Researcher: Which surface of the target, a DUF7079 family protein from Xanthomonadales, does this antibody Fv cover?

Modeller: A patch of helices and loops mixing exposed aromatic and acidic side chains. All structures and outcomes here come from computation, not measurement.

Researcher: The target sequence is: MDARARMDLWEAFSDFFLDTELDEITFQHAARVVRRSGATRDEAEGVLWNEVFPVLYWNPQSVAGEWAGRPREWLVAHIRPSEGPARKVGPAWIVQEVEGCWEKVLEHLGSHA

The starting Fv is: VH: QVQLTESGPGLVAPSQSLSITCTVSGFPLSRSAMHWVRQPPGKGLEWLVVINTLGGPFYNSALKSRLSISKDNSKSQVFLKMNSLQTDDTAMYYCARGDIMDYWGQGTTLTVSS VL: DIELTQSPATLSVTPGDSVSLSCRASQSSEGDLHWYQQKSHESPRLLIKYASQSASGIPSRFSGSGSGTDFTLSINSVETEDFGMYFCQQAGTNTITFGGGTKLEIK

This is the structural model for those sequences.
Amino acid sequence: MDARARMDLWEAFSDFFLDTELDEITFQHAARVVRRSGATRDEAEGVLWNEVFPVLYWNPQSVAGEWAGRPREWLVAHIRPSEGPARKVGPAWIVQEVEGCWEKVLEHLGSHA
Amino acid sequence: QVQLTESGPGLVAPSQSLSITCTVSGFPLSRSAMHWVRQPPGKGLEWLVVINTLGGPFYNSALKSRLSISKDNSKSQVFLKMNSLQTDDTAMYYCARGDIMDYWGQGTTLTVSS
Amino acid sequence: DIELTQSPATLSVTPGDSVSLSCRASQSSEGDLHWYQQKSHESPRLLIKYASQSASGIPSRFSGSGSGTDFTLSINSVETEDFGMYFCQQAGTNTITFGGGTKLEIK
């Protein structure tokens, strides 16, 4: 997976950490980005859990009075590539929330068995 | 402006149940984890429970058999129930917002006494 | 379960002194260690998150450091408004634990 595709995944997955209501458009968009990236499901899950999650679960994003979410430049400055199987390291209540987001992405991917 | 306000019965007899409510404003309850923390008079803080954005509860293991948490996102309210109260449950009860408790209510005092 | 040991239990200082408060965890938890201030008759206030990041609106005289199991809250030039209780807090996988607290009091 090339660097641009990885950054596209960072941006799509960052939306899971907004402090506003999430809807199916969020998860449909993330699924479309996963397909375009050429990443396998396991590779994309690794990007979510090993790269995006450790940075953003403690840096919540806000839409009120500011940009919706972090700009790409911020994500590139703070997120690092980290290869390997998904490593879910964090408080269980936060992990459960993000697992729910990922399951919704999988629902939009699941017709591609 | 983020606000959290606890309300409860104040005084309860031993063996009875506690029901307290946290009413919130200034943020969407559907996108915030919420905690309950208590503080006995002159003592430290004891975490009781968190309810996550999915409604998933995670309880302090020492107390989980007596605790129940729920919420109503449309009313911006979080509810804590504690059964089988004893005198050592006397404390200030706080609700707090977020994965890291960045906003706290003013607390509500519970006294468990005959 | 994680235990947090704070020391000293009480720290008596004169305004203008610089002080360090210790928090020791029984297990490492990847920097999920946070510090709270509680003044008399007030609710706790988040000071430092993730060992070293200032919370919003916290004066620069407060700083955090440490990793693994040993953590420090530093207050450079204590002001009269800083007296009160200080608690560390760590998130484990399925639990949250507070330390027993350090009381910062006027000498």
């Amino acid at each position: 997976m090339d660097a641009r595709a990885r950054m596209d995944l960072w941006e799509a997955f960052s939306d899971f950490f907004l402090d506003t209501e999430l809807d199916e458009i969020t998860f449909q968009h993330a699924a479309r980005v996963v397909r375009r990236s050429g990443a396998t499901r396991d590779e994309a899950e690794g990007v979510l859990w090993n790269e995006v999650f450790p940075v953003l679960y403690w840096n919540p994003q806000s839409v009120a009075g500011e940009w919706a979410g972090r700009p790409r430049e911020w994500l590139v400055a703070h997120i690092r590539p980290s290869e390997g199987p998904a490593r879910k390291v964090g408080p269980a209540w936060i992990v459960q929330e993000v697992e729910g987001c990922w399951e919704k992405v999988l629902e939009h991917l699941g017709s591609h068995a | 402006q983020v606000q959290l306000t606890e309300s409860g019965p104040g005084l309860v007899a031993p063996s009875q149940s506690l029901s307290i409510t946290c009413t919130v404003s200034g943020f969407p309850l559907s996108r915030s984890a919420m905690h309950w923390v208590r503080q006995p008079p002159g003592k430290g803080l004891e975490w009781l429970v968190v309810i996550n954005t999915l409604g998933g509860p995670f309880y302090n293991s020492a107390l989980k058999s007596r605790l129940s948490i729920s919420k109503d996102n449309s009313k911006s309210q979080v509810f804590l129930k504690m059964n089988s109260l004893q005198t050592d449950d006397t404390a200030m009860y706080y609700c707090a917002r977020g994965d890291i408790m960045d906003y706290w209510g003013q607390g509500t005092t519970l006294t468990v006494s005959s | 379960d994680i235990e947090l040991t704070q020391s000293p239990a009480t720290l008596s200082v004169t305004p203008g002194d610089s002080v360090s408060l210790s928090c020791r965890a029984s297990q490492s938890s990847e920097g999920d260690l946070h510090w709270y201030q509680q003044k008399s008759h007030e609710s706790p206030r988040l000071l430092i998150k993730y060992a070293s990041q200032s919370a919003s609106g916290i004066p620069s005289r407060f700083s955090g450091s440490g990793s693994g199991t040993d953590f420090t809250l530093s207050i450079n030039s204590v002001e009269t408004e800083d007296f009160g209780m200080y608690f560390c807090q760590q998130a484990g996988t399925n639990t949250i634990t507070f330390g027993g607290g350090t009381k910062l009091e006027i000498k």

Numbering runs sequentially along each chain. HC and LC mark the antibody's heavy and light chains; unmarked residues are the target's. What about HC Asn52His + HC Thr53Lys + HC Phe58Trp?

Modeller: In CDR-H2, HC Asn52 hydrogen-bonds to Gln96 and the Trp93 backbone, HC Thr53 bonds to Glu97, and HC Phe58 rests against Ala92, Trp93 and Gln96. The predicted loss is large, with no reliable pose. Bulkier residues may crowd this helix.

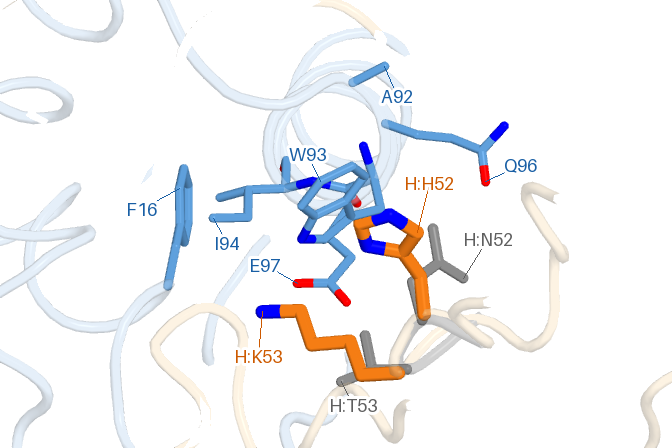
HC Thr53Lys and HC Asn52His near Trp93 and Glu97, with old side chains gray, new ones orange and target residues blue. Here and below, any dashes link polar atoms that lie close in one sampled model; the text goes by what most predictions agree on, which may be fewer bonds.

Researcher: And HC Arg31Glu?

Modeller: HC Arg31, in CDR-H1, bonds to the Leu18 and Thr20 backbones. The design scores far below the start and has no dependable placement. Glutamate cannot donate those hydrogen bonds, and nearby Asp19 and Glu21 probably repel it.

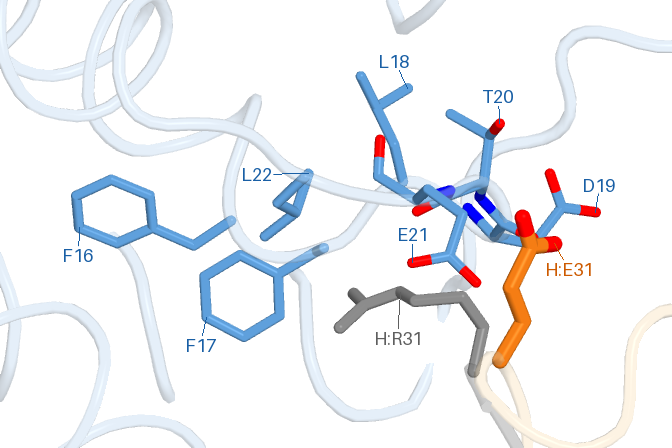
HC Arg31Glu beside the Leu18 to Leu22 loop.

Researcher: What of HC Asn52Arg + HC Phe58Tyr + LC Gly92Val?

Modeller: Both HC residues lie against Trp93, while LC Gly92 grazes it and Pro91. This brings a large predicted loss and an uncertain pose. Losing the asparagine's bonds is one possible cause.

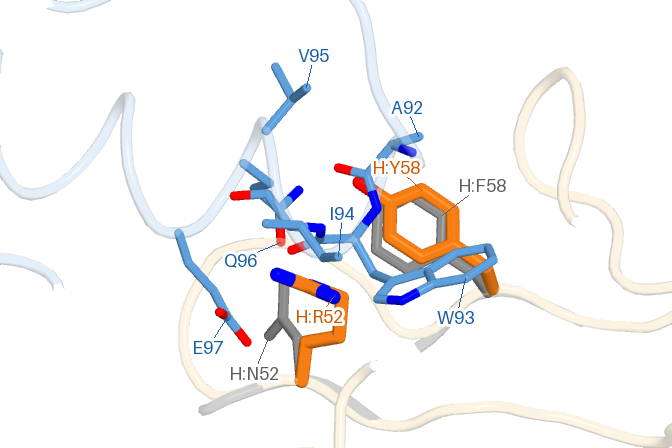
HC Asn52Arg and HC Phe58Tyr near Trp93 and Gln96.

Researcher: HC Phe58Tyr + LC Glu30Asp + LC Leu33Phe?

Modeller: HC Phe58 covers Ala92, Trp93 and Gln96; in CDR-L1, LC Glu30 brushes Val89 and LC Leu33 makes no lasting contact. It scores below the start, and no trustworthy pose shows why.

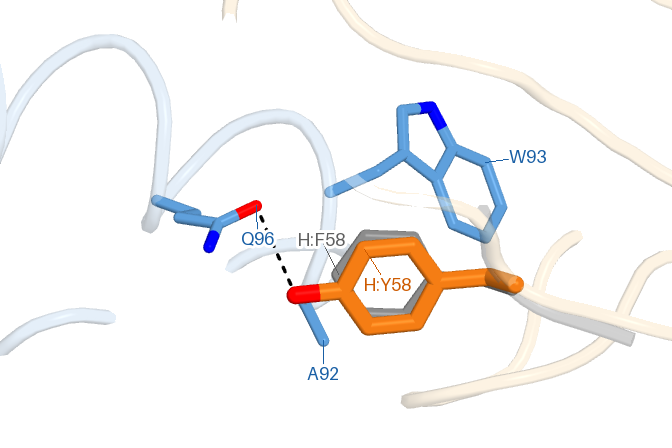
HC Phe58Tyr with Ala92, Trp93 and Gln96.

Researcher: How does HC Leu54Ile do alone?

Modeller: HC Leu54 leans on Gln96 and Glu97. The prediction is essentially unchanged, so the start stays. Isoleucine touches only Gln96, suggesting the other contact is dispensable.

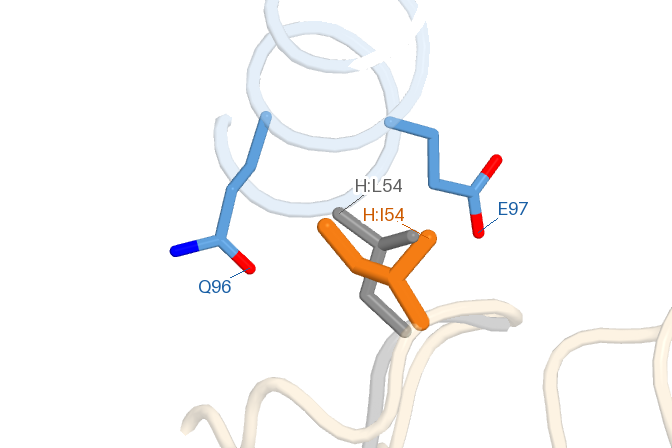
HC Leu54Ile beside Gln96 and Glu97.

Researcher: Consider HC Pro28Leu + HC Phe58Tyr + HC Asp99Asn.

Modeller: HC Pro28 has no steady partner, HC Phe58 lies on the Trp93 helix, and HC Asp99, in CDR-H3, touches Ile94 near Glu97. A predicted gain makes this the best design so far. HC Leu28 reaches Thr20, HC Tyr58 hydrogen-bonds to Gln96, and HC Asn99 bonds to the Tyr57 backbone. Removing a negative charge near Glu97 plausibly helps, though credit cannot be divided.

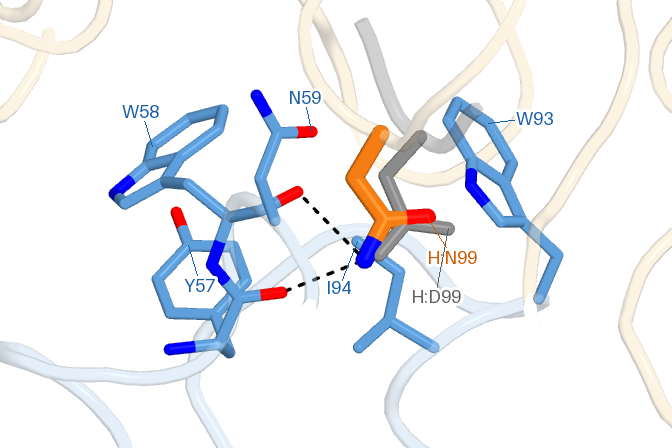
HC Asp99Asn among Tyr57, Trp93 and Ile94.

Researcher: From there, HC Tyr58Asn?

Modeller: HC Tyr58 packs against Ala92 and Trp93 and bonds to Gln96. The substitution causes a large predicted loss and leaves the pose unresolved. Asparagine is polar but probably cannot replace the ring's reach and surface.

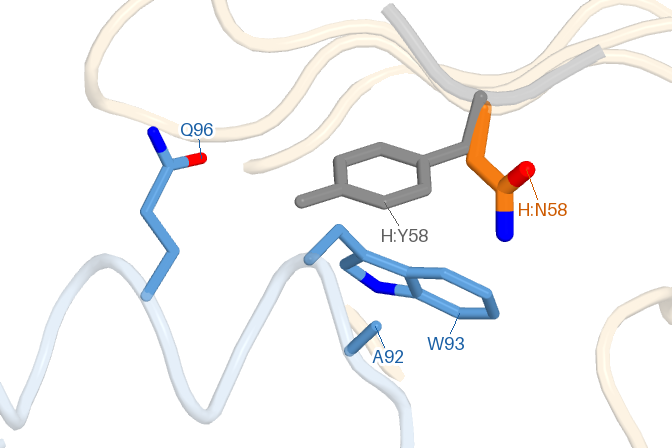
HC Tyr58Asn facing Ala92, Trp93 and Gln96.

Researcher: What about HC Gly98Tyr + LC Thr93Val?

Modeller: HC Gly98 skims Asn59, and LC Thr93, in CDR-L3, shares a backbone hydrogen bond with Ala92. The pair scores far below the best design so far, without a convincing pose. A ring may not fit where glycine sits.

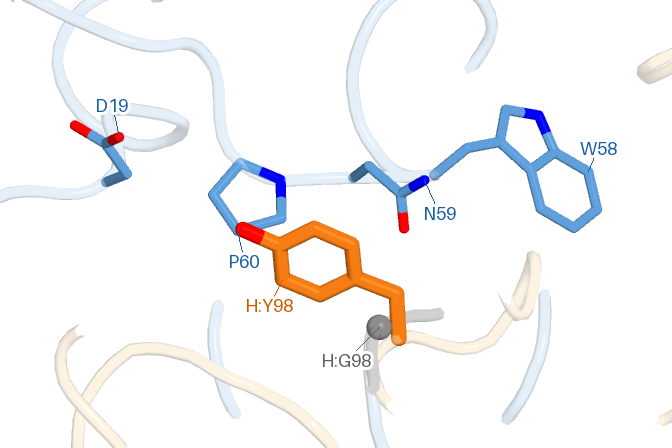
HC Gly98Tyr near Trp58 and Asn59.

Researcher: And HC Val50Thr + HC Leu54Asn + LC Thr95His?

Modeller: HC Val50 presses on Trp93, HC Leu54 on Gln96 and Glu97, and LC Thr95 lightly meets Trp93. Another large predicted loss follows, with placement uncertain. Polar replacements may spoil the hydrophobic packing along this helix.

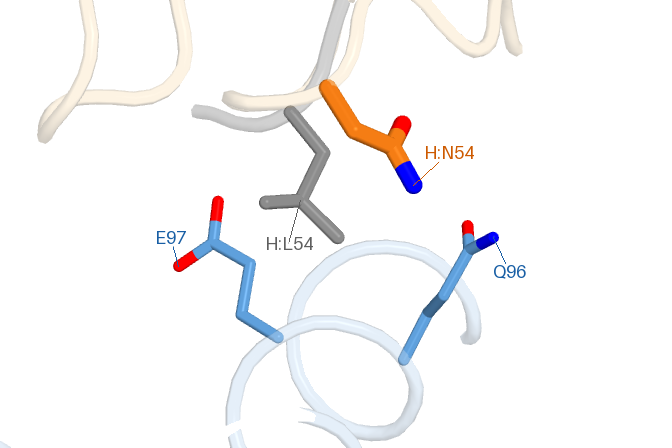
HC Leu54Asn next to Gln96 and Glu97.

Researcher: HC Ala33Gln?

Modeller: HC Ala33, in CDR-H1, has no consistent target contact. This scores above the best design so far and replaces it. The longer side chain touches Ile94 and hydrogen-bonds to Glu97, the likely benefit. LC Tyr50 also gains bonds to the Tyr57 and Trp58 backbones, while HC Asn99 loses its bond to Tyr57.

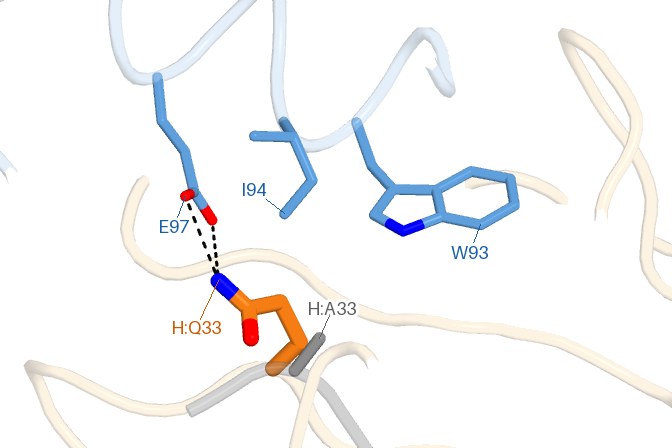
HC Ala33Gln with Trp93, Ile94 and Glu97.

Researcher: What happens with HC Ser30Lys + HC Asn52Tyr + LC Gly31Val?

Modeller: HC Ser30 bonds to Glu21, HC Asn52 to Trp93 and Gln96, and LC Gly31 just reaches Trp58. The predicted loss is large, and no pose is credible. Every design enlarging HC Asn52 has lost, hinting at tight space, but each carries other substitutions.

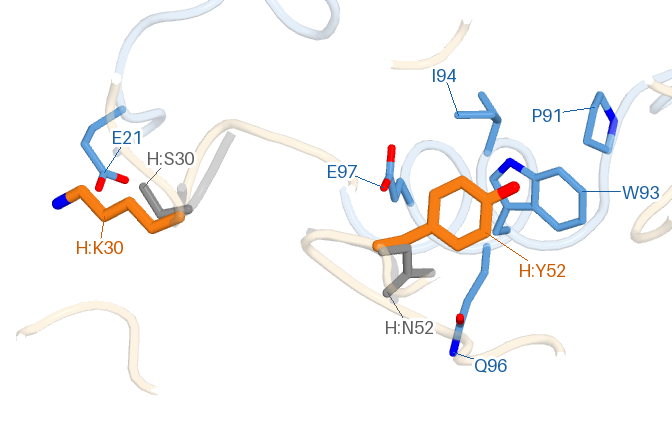
HC Asn52Tyr and HC Ser30Lys with Glu21, Trp93 and Gln96.

Researcher: And HC Gln33Pro?

Modeller: HC Gln33 contacts Ile94 and bonds to Glu97. Proline scores far below it. The pose shifts, proline meets Trp93, and LC Tyr50 loses its Tyr57 bond, although HC Asn99 regains one and LC Lys49 reaches Trp58. Losing the Glu97 bond and constraining the backbone probably both cost.

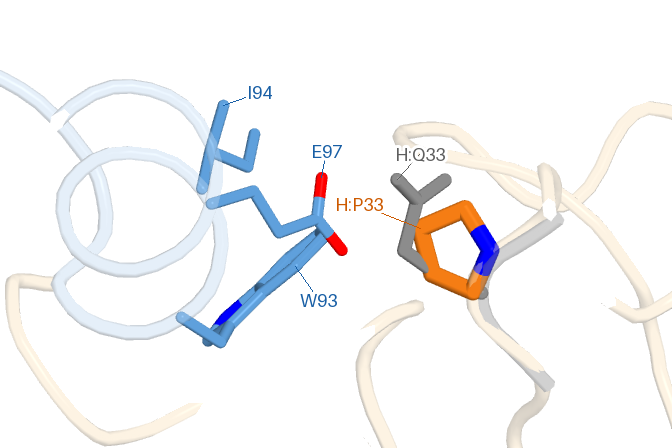
HC Gln33Pro near Trp93, Ile94 and Glu97.

Researcher: How about LC Glu30Phe + LC Asn94Asp?

Modeller: Both are marginal, LC Glu30 now brushing Trp58 and LC Asn94 brushing Ala92 and Trp93. Together they give a predicted gain and are carried forward. LC Phe30 lies across Val89, Gly90 and Pro91, LC Ala91 meets Trp93, and LC Asp94 stays peripheral. Covering that nonpolar loop is the likelier explanation, though it is not isolated.

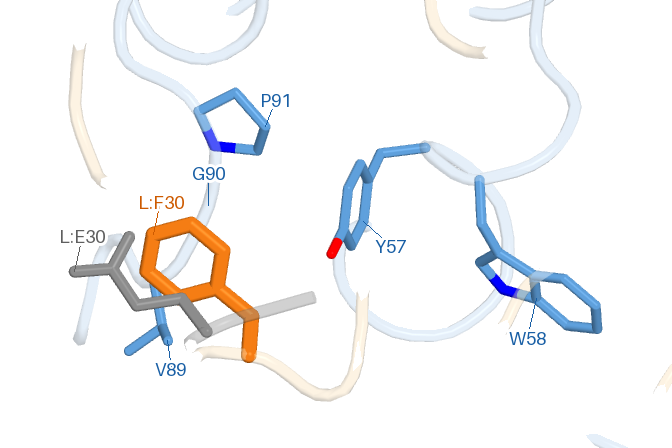
LC Glu30Phe beside Val89, Gly90 and Pro91.

Researcher: Then HC Tyr58Ile + LC Phe30Tyr?

Modeller: HC Tyr58 holds Ala92, Trp93 and Gln96, and LC Phe30 covers the Val89 loop. The design falls far below the best design so far, its pose undetermined. Losing the HC ring may suffice, so the effect of the added LC hydroxyl remains unknown.

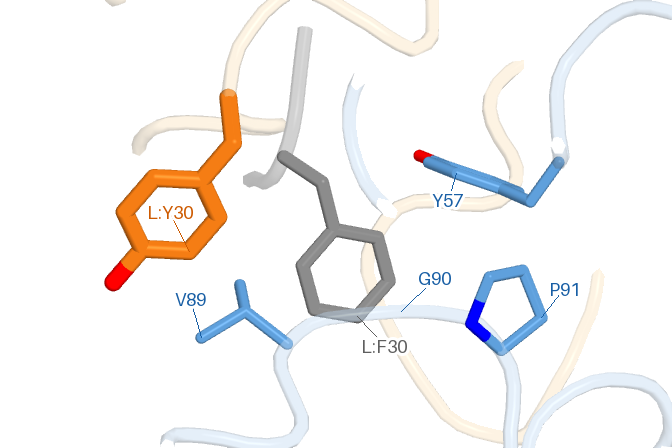
LC Phe30Tyr near Val89, Gly90 and Pro91.

Researcher: What of HC Gly26Pro + HC Phe27Ala + HC Tyr58Ile?

Modeller: The first two positions make no stable target contact; HC Tyr58 bonds to Gln96 beside Trp93. Again the predicted loss is large, with no settled pose. The missing ring is a recurring suspect, but the other substitutions could distort CDR-H1.

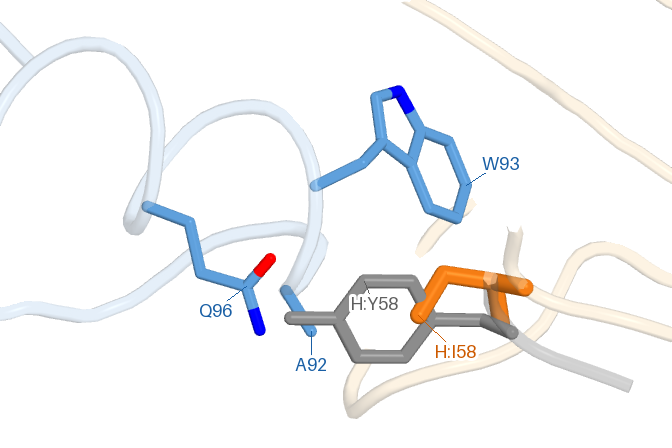
HC Tyr58Ile opposite Ala92, Trp93 and Gln96.

Researcher: HC Leu54Ile + HC Ile100Ser + LC Thr93Asp?

Modeller: HC Leu54 touches Gln96 and Glu97, HC Ile100 grazes Trp58, and LC Thr93 bonds to Ala92 through its backbone. It scores above the best design so far and takes over. HC Ile54 keeps Gln96, HC Ser100 has no steady contact, and LC Asp93 retains the backbone bond. LC Asp32 gains a bond to Trp58 as LC Tyr50 loses one, and HC Gln33 leaves Ile94. These contacts do not clearly explain the gain.

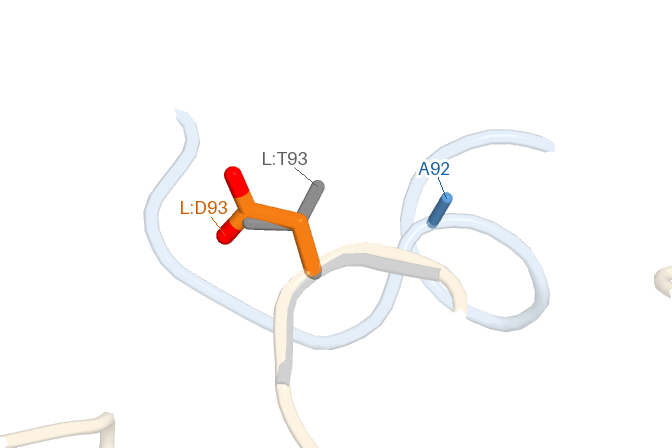
LC Thr93Asp beside Ala92.

Researcher: And HC Arg31Lys + HC Gln33Leu?

Modeller: HC Arg31 now bonds to the Phe16, Leu18 and Thr20 backbones, and HC Gln33 to Glu97. The result is a large predicted loss. Lysine keeps only the Thr20 bond, and leucine trades the Glu97 bond for packing on Trp93 and Ile94. LC Asp32 and LC Tyr50 also lose contacts at the Tyr57 helix. Charge and bulk apparently cannot replace well-placed hydrogen-bond donors.

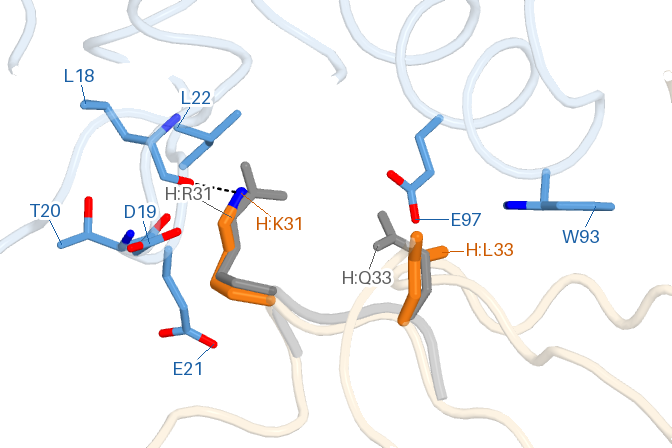
HC Arg31Lys and HC Gln33Leu with Leu18, Thr20, Trp93 and Glu97.

Researcher: Which design is best overall?

Modeller: The one carrying HC Pro28Leu + HC Ala33Gln + HC Leu54Ile + HC Phe58Tyr + HC Asp99Asn + HC Ile100Ser + LC Glu30Phe + LC Thr93Asp + LC Asn94Asp. It scores far above the start, with a confidently predicted interface.

Its sequence is: VH: QVQLTESGPGLVAPSQSLSITCTVSGFLLSRSQMHWVRQPPGKGLEWLVVINTIGGPYYNSALKSRLSISKDNSKSQVFLKMNSLQTDDTAMYYCARGNSMDYWGQGTTLTVSS VL: DIELTQSPATLSVTPGDSVSLSCRASQSSFGDLHWYQQKSHESPRLLIKYASQSASGIPSRFSGSGSGTDFTLSINSVETEDFGMYFCQQAGDDTITFGGGTKLEIK

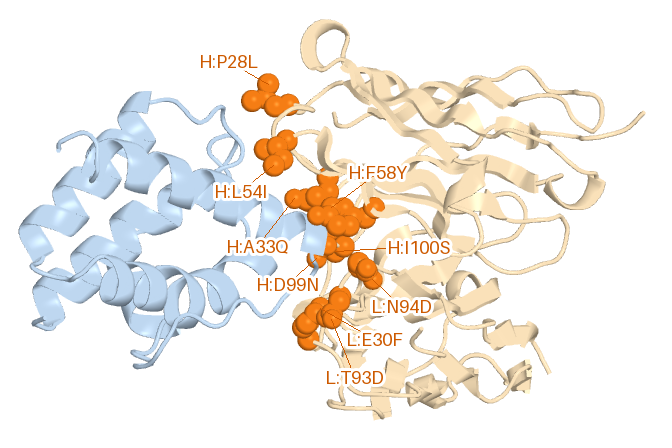
The final complex, with the target pale blue, the binder pale orange and side chains differing from the start as orange spheres.

Researcher: So what does this target want from a binder?

Modeller: The predictions favor arginine at HC 31, donating hydrogen bonds to the backbone of the acidic loop, with HC Ser30 engaging Glu21. Around Gln96 and Glu97 they favor neutral polar residues: HC Gln33, HC Asn52, HC Thr53 and, nearby, HC Asn99. Trp93 suits an aromatic ring at HC 58 and nonpolar neighbors such as HC Val50 and LC Ile96. LC Phe30 covers the Val89 loop, while LC Asp32 and LC Tyr50 hold Tyr57 and Trp58.

They disfavor an acid at HC 31, proline at HC 33 and losing the ring at HC 58. Less certainly, since these come only in combinations, they argue against enlarging HC Asn52 or replacing glycines at the interface edge.